User: The target is a DUF4351 domain-containing protein from Cyanophyceae.

Target sequence: MVEFNRLVKKGIDRSVRRGVLNQIRHGLDIKFPQDADRIFADIQQIPSLHGLKMIENQLYHLQTIEELRLLYRNLL

Starting minibinder sequence: MDYANLPPEEEDRAMFSQMRNIVRAARDEGISPASAVRVLTALARGLGLSPRETEEYVRRLRRQLRAERRRQRRRGGHAQ

Structure prediction before any mutation:
Amino acid sequence: MVEFNRLVKKGIDRSVRRGVLNQIRHGLDIKFPQDADRIFADIQQIPSLHGLKMIENQLYHLQTIEELRLLYRNLL
Amino acid sequence: MDYANLPPEEEDRAMFSQMRNIVRAARDEGISPASAVRVLTALARGLGLSPRETEEYVRRLRRQLRAERRRQRRRGGHAQ
């Protein structure tokens, strides 16, 4: 039970991760268009789905690229 | 650190550690106090803290940031 549920959850997490990354990319293109490619390359390296969801939810509230980098650097 | 799979008490320790790291990074990069508070607030909300818990932690960390700046100013010794 634990091993099977772990595999199913892993597959679900990968699908959710893809969706979260898509939303982050969309927000970066709107908010920081000139730096979106570089920042997204960093964010894609973040292993934590929880961390990516935090970035997705909070991106709108940050004002500068420096603040965004400060938020995610410790997740890398 | 993957917060999604940690027990609650380990999540709290990791969250505090992450907040401390952000305070130190903000200090080291010369980020304004307002920016540091915004990032810490975003982190606390993203990690699931209630509005009350978020205010309390941000207030504590703001005091730590002020104290570290005072200590660094006295010790940093940019005698000019």

Model: All structures and effects discussed here come from computation, not from laboratory measurement.

User: What do the binder changes S32P and R60E do to binding?

Model: Nothing notable; predicted binding holds steady, and the starting design remains the current lead. Position 32 lies in a loop and position 60 in helix 3, and neither keeps a contact with the target before or after.

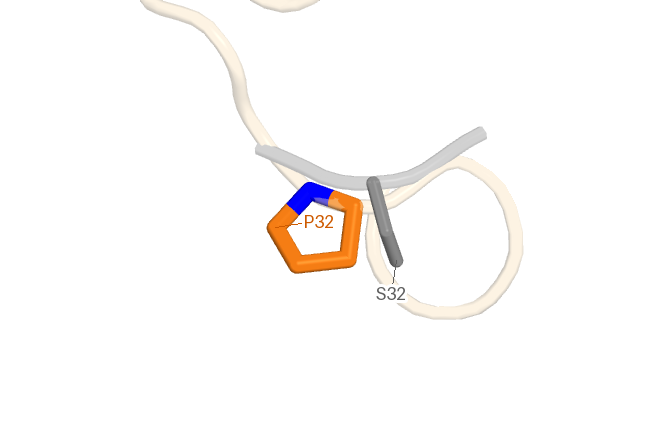
S32P, with the old side chain gray and the new one orange; target residues, blue in other close-ups, are too distant to appear. Here and below, any dashes link polar atoms that lie close in one sampled model; the text counts only contacts that most of the models share.

User: Before I order I22K, A26L and L47F together, do they hurt binding?

Model: Yes, predicted binding suffers. In the current lead, I22 in helix 1 grazes target L70, L47 in helix 2 grazes target H50, and A26 has no stable partner. The mutant cannot be placed reliably on the target. A charge beside a leucine may be costly, but any of the changes could be responsible.

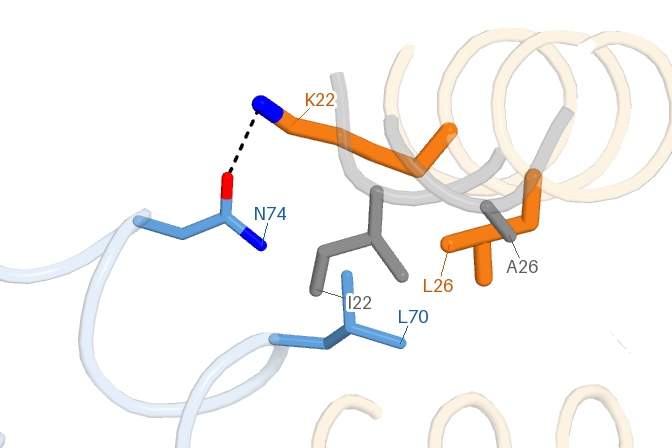
I22K and A26L with target L70 and N74.

User: What verdict would you give I22K with S35I?

Model: Unfavourable; computed binding goes down. Binder S35, in helix 2, rests against target E67 and hydrogen-bonds to it, which an isoleucine side chain cannot do. I22K again puts a charge near target L70. Both are plausible causes, though no dependable bound arrangement emerges to confirm either.

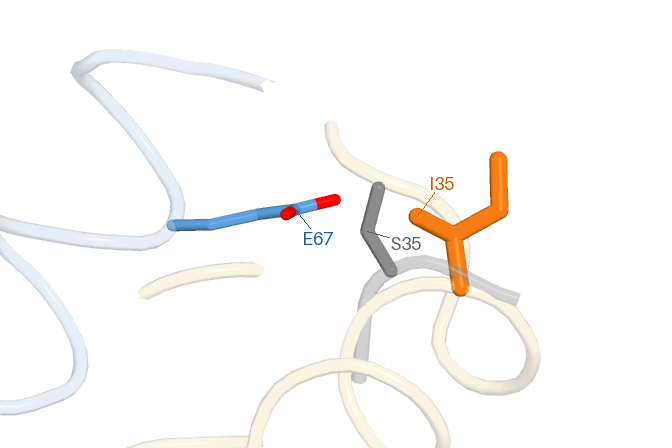
S35I laid onto the earlier design's pose, with target E67.

User: How do V39Y, G46N and L47S affect recognition of the target?

Model: Recognition is predicted to suffer. Binder V39, in helix 2, nestles against target E67, L70 and L71. Further along, G46 skims target H50, M54 and Q58, and L47 lightly meets that histidine. The mutant's placement is uncertain, but tyrosine and asparagine may be too large for these sites.

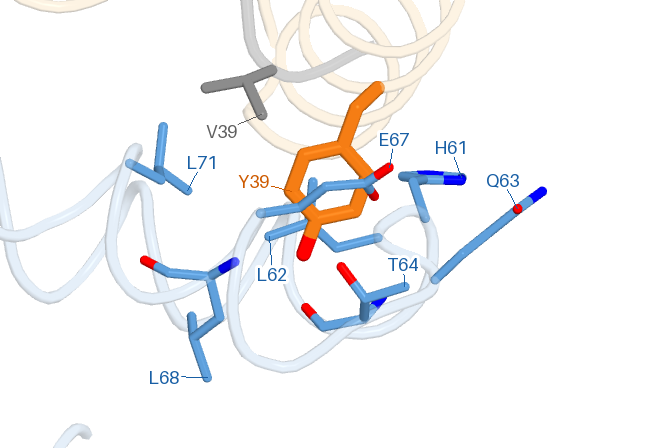
V39Y laid onto the earlier design's pose, with target residues including L62, E67 and L71.

User: What happens to binding with R38K and G46V?

Model: It weakens in the prediction, and no clear binding mode remains. Binder R38, in helix 2, forms a salt bridge with target E67 and a hydrogen bond with target Q63. Lysine keeps the charge but lacks the branched guanidinium group that may serve both partners. Valine could also crowd the target where G46 sits.

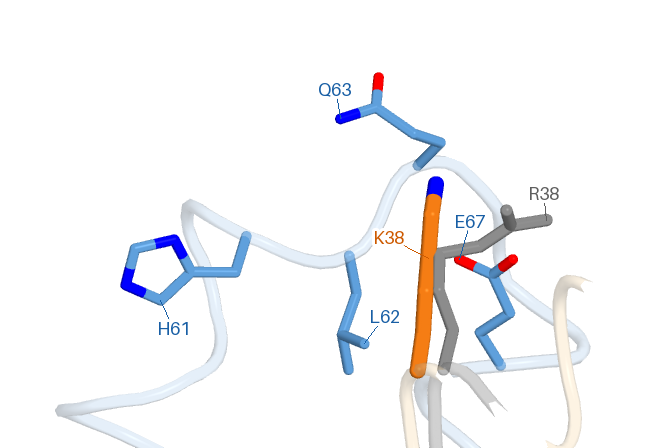
R38K with target H61, L62, Q63 and E67.

User: Would V39F with L47I hurt binding?

Model: Yes, binding is expected to drop. Binder V39 fits against target E67, L70 and L71, while L47 only brushes target H50; the new contacts are unresolved. Both mutants with an aromatic ring at 39 fare worse, which suggests limited room, although both also alter position 47.

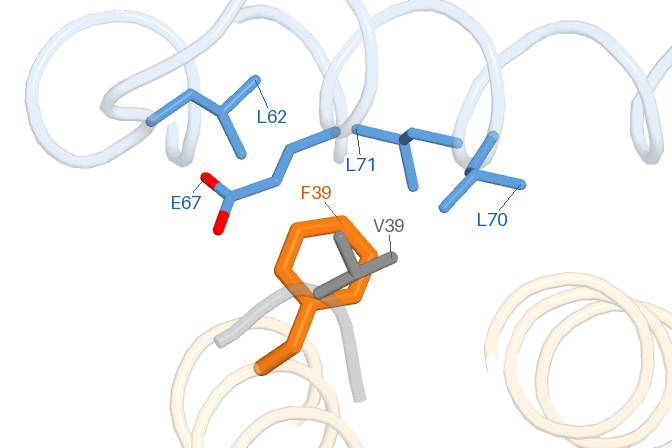
V39F with target L62, E67, L70 and L71.

User: What is your verdict on A4S with Q18R?

Model: Neutral; predicted binding is flat, so the current lead stays. Binder Q18, in helix 1, lies against target N74, whereas arginine only grazes target N74 and L75. Binder L47 gains contact with target M54, perhaps compensating. Loop position 4 has no lasting contact either way.

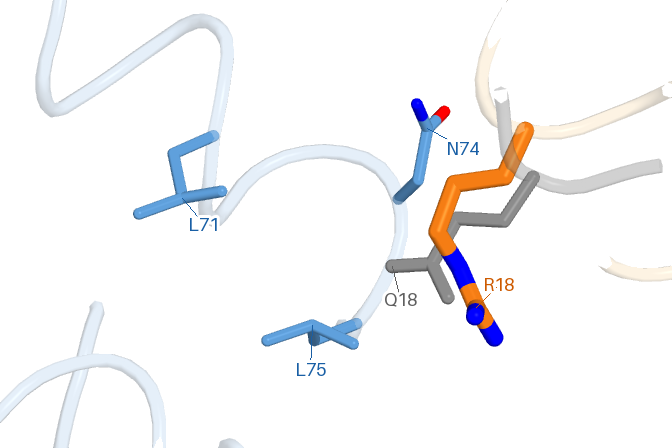
Q18R with target L71, N74 and L75.

User: Could you help me understand how Y3V with R38K affects recognition?

Model: Modelled recognition suffers. The binder gives up the Y3 ring, which leans on target H50 from the N-terminal loop, and the arginine that links target Q63 and E67. Either loss could matter, and the mutant has no trustworthy pose to help separate them.

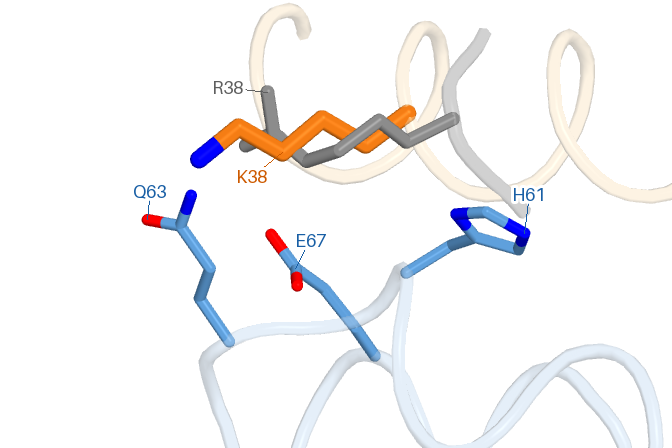
R38K with target H61, Q63 and E67.

User: What do A4E and Q80R do to binding?

Model: They greatly strengthen predicted binding, and this mutant becomes the current lead. Neither loop position has a steady contact beforehand; afterwards E4 just reaches target P47, and R80 still has none.

The binder shifts, however. In helix 1, E11 gains a hydrogen bond to target S48, and M15 settles against target M54 and L75. Binder E29 loses its salt bridge to target R73, and V39 loses contact with target L71. Better engagement of helix 1 may underlie the gain, but the contacts don't show how either change brings it about.

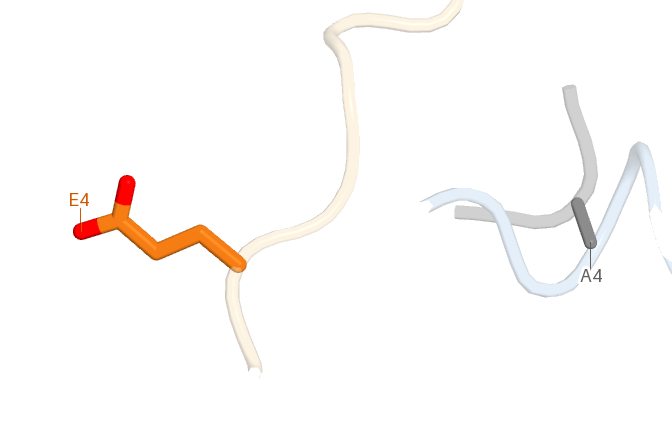
A4E, with the old binder laid onto the new pose and no target residue near enough to draw.

User: Before Y3D and S35R go on the order sheet, do they hurt binding?

Model: Yes, predicted binding suffers badly, with no reliable placement. Binder Y3 has no steady contact in the current lead, but S35 still hydrogen-bonds to target E67. Arginine might seem a good partner for glutamate, yet the site may need something small. The new charge at position 3 could also contribute.

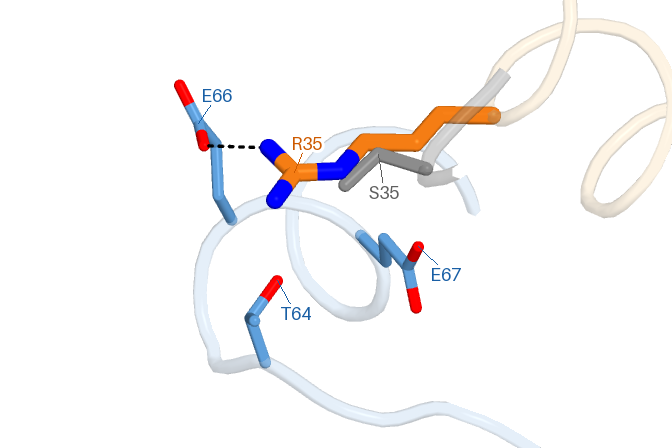
S35R with target T64, E66 and E67.

User: How would you judge L6F with L43M?

Model: Very unfavourable; computed binding falls sharply. Binder L6, in the N-terminal loop, rests on target P47, a contact phenylalanine loses. In helix 2, position 43 trades target L71 for target M54.

As the binder moves, M15 leaves target L75 and Q18 loses a hydrogen bond to the backbone of target L70. Binder E29, R38 and V39 gain interactions with target R73, Q63 and L71 respectively, apparently without making up the loss.

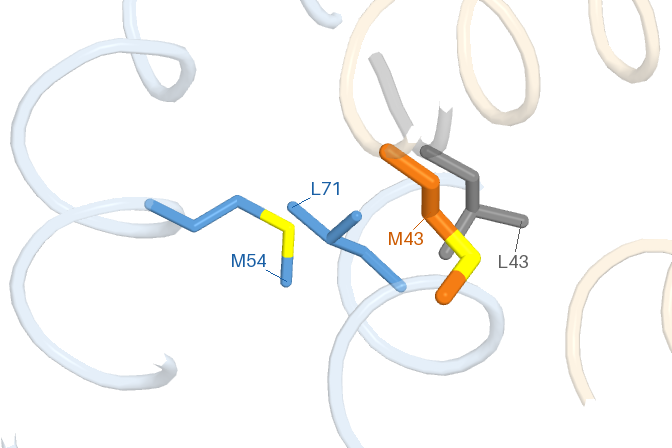
L43M with target M54 and L71.

User: How well does the binder recognise the target with E11A and Q18F?

Model: Far less well, according to the prediction. Binder E11 hydrogen-bonds to target S48 and touches target H50, while Q18 hydrogen-bonds to target N74 and the backbone of target L70. Neither new side chain can form those bonds, which may be why the mutant finds no convincing fit.

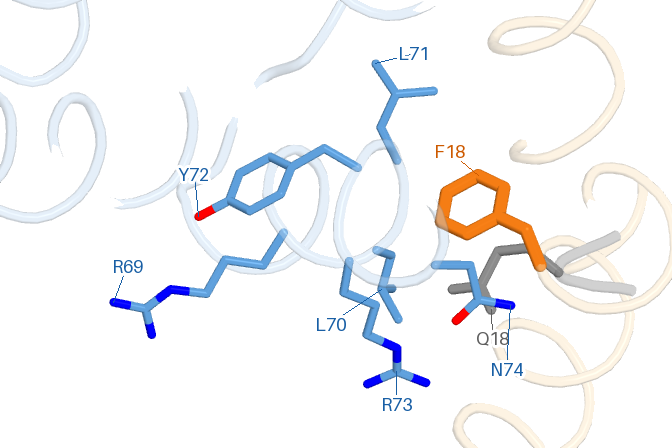
Q18F laid onto the earlier design's pose, with target residues including L70, L71 and N74.

User: What do E4A, S32P and G77L do to binding?

Model: They strengthen predicted binding, and this mutant is now the current lead. All are loop changes, and none of the new residues holds a target contact. Binder E4's faint touch on target P47 goes, as does M15's contact with target L75, so the contacts don't explain the gain. Since position 4 returns to alanine while Q80R stays, E4 appears dispensable here.

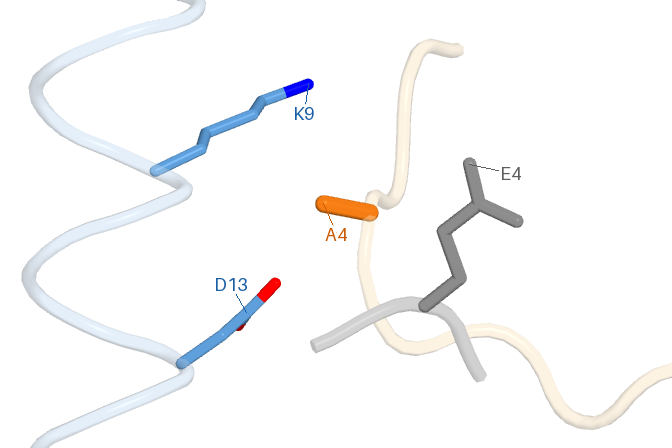
E4A, with the old binder laid onto the new pose, beside target K9 and D13.

User: If I order A34E, R45Q and Q72M together, should I expect binding to suffer?

Model: Yes, the predicted loss is large. Binder R45, in helix 2, lies along target Q58, which the shorter glutamine hardly reaches. Positions 34 and 72, in helices 2 and 3, have no steady contacts either way. The binder repositions: E11 leaves target S48, Q18 loses its bond to the backbone of target L70, and E29 pairs with target R73 again. No single change can be blamed.

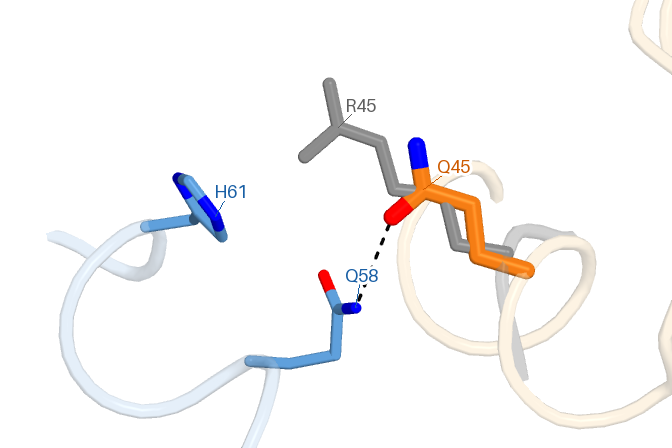
R45Q with target Q58 and H61.

User: What verdict do D2T, S35Q and R38V get?

Model: Strongly unfavourable; modelled binding goes far down, and the bound position is unclear. Binder D2, in the N-terminal loop, touches target K9, while S35 and R38 both grip target E67. Valine can supply neither the salt bridge nor R38's hydrogen bond to target Q63, and glutamine may be too long at 35.

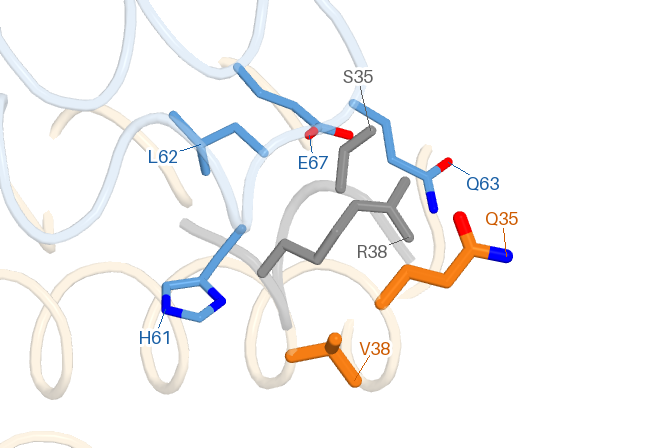
R38V and S35Q laid onto the earlier design's pose, with target H61, L62, Q63 and E67.

User: I wonder how S17R, R38K and R45K affect recognition.

Model: Predicted recognition suffers greatly. Binder S17, in helix 1, skims target N74, R38 bonds to target Q63 and E67, and R45 meets target Q58. Their replacements cannot be located with confidence. Every mutant containing R38K loses ground, suggesting that charge alone is insufficient there, though that change never appears by itself.

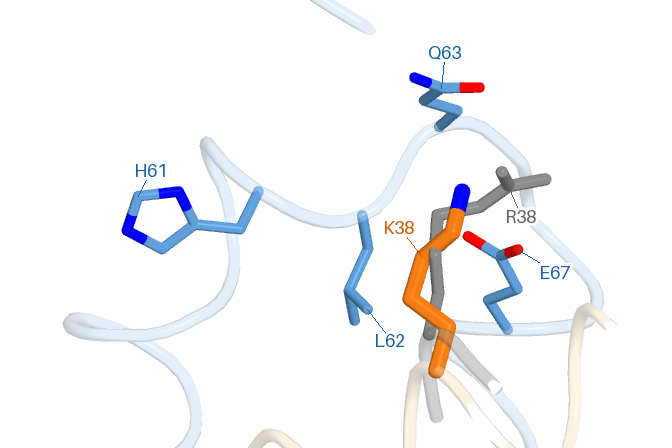
R38K with target H61, L62, Q63 and E67.

User: What does Q18W with S50T do to binding?

Model: It weakens predicted binding severely. Tryptophan spreads over target M54, N74 and L75 but forfeits glutamine's hydrogen bonds to target N74 and the L70 backbone. Binder position 50, in a loop, has no steady contact before or after.

The pose moves, and binder E11, M15 and A42 lose their packing against target S48, M54 and L71 respectively, while E29 regains target R73. The large ring may be displacing M15.

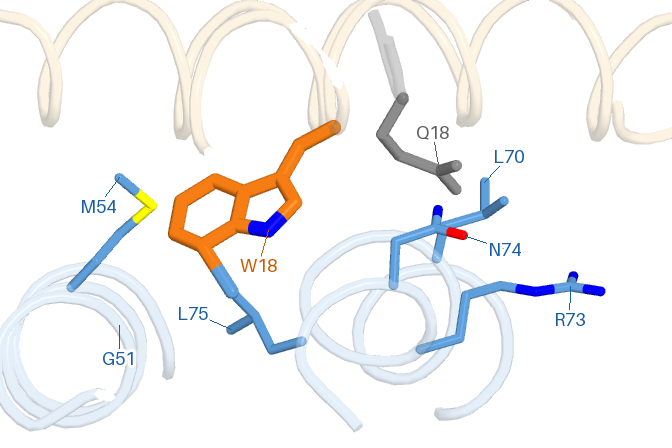
Q18W with target residues including M54, L70, N74 and L75.

User: Which design comes out best overall?

Model: The current lead, which carries S32P, G77L and Q80R, is predicted to bind far better than the start, with a confidently modelled interface. None of these residues steadily contacts the target, so any benefit is presumably indirect.

Final sequence: MDYANLPPEEEDRAMFSQMRNIVRAARDEGIPPASAVRVLTALARGLGLSPRETEEYVRRLRRQLRAERRRQRRRGLHAR

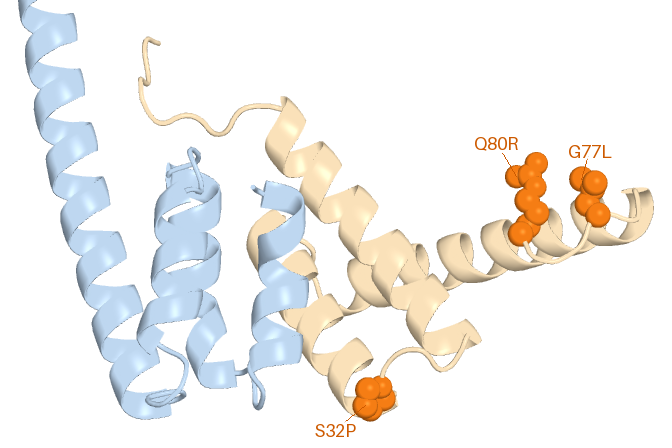
The whole final complex, with the target pale blue, the binder pale orange and side chains that differ from the start as orange spheres.

User: What does this target want from a binder?

Model: The predictions favour a nonpolar centre with polar anchors around it. Binder I22, I31, V39, A42 and L43 cover target L70 and L71 with modest aliphatic side chains, and M15 covers target M54. In helix 2, the preferred anchors are a small hydroxyl at 35 for target E67, arginine at 38 for target E67 and Q63, arginine at 45 along target Q58, and glycine at 46, whose backbone bonds to target H50. In helix 1, they are glutamate at 11 for target S48 and glutamine at 18 for target N74 and the L70 backbone. Binder D2 and P7 add contacts with target K9 and H50.

Because the changes come in groups, what to avoid is an inference: aromatic rings at 18 or 39, lysine at 22, larger residues at 35 or 46, and replacing R38. The salt bridge from binder E29 to target R73 also seems a poor thing to pursue, since it returns only in shifted poses with much weaker predicted binding.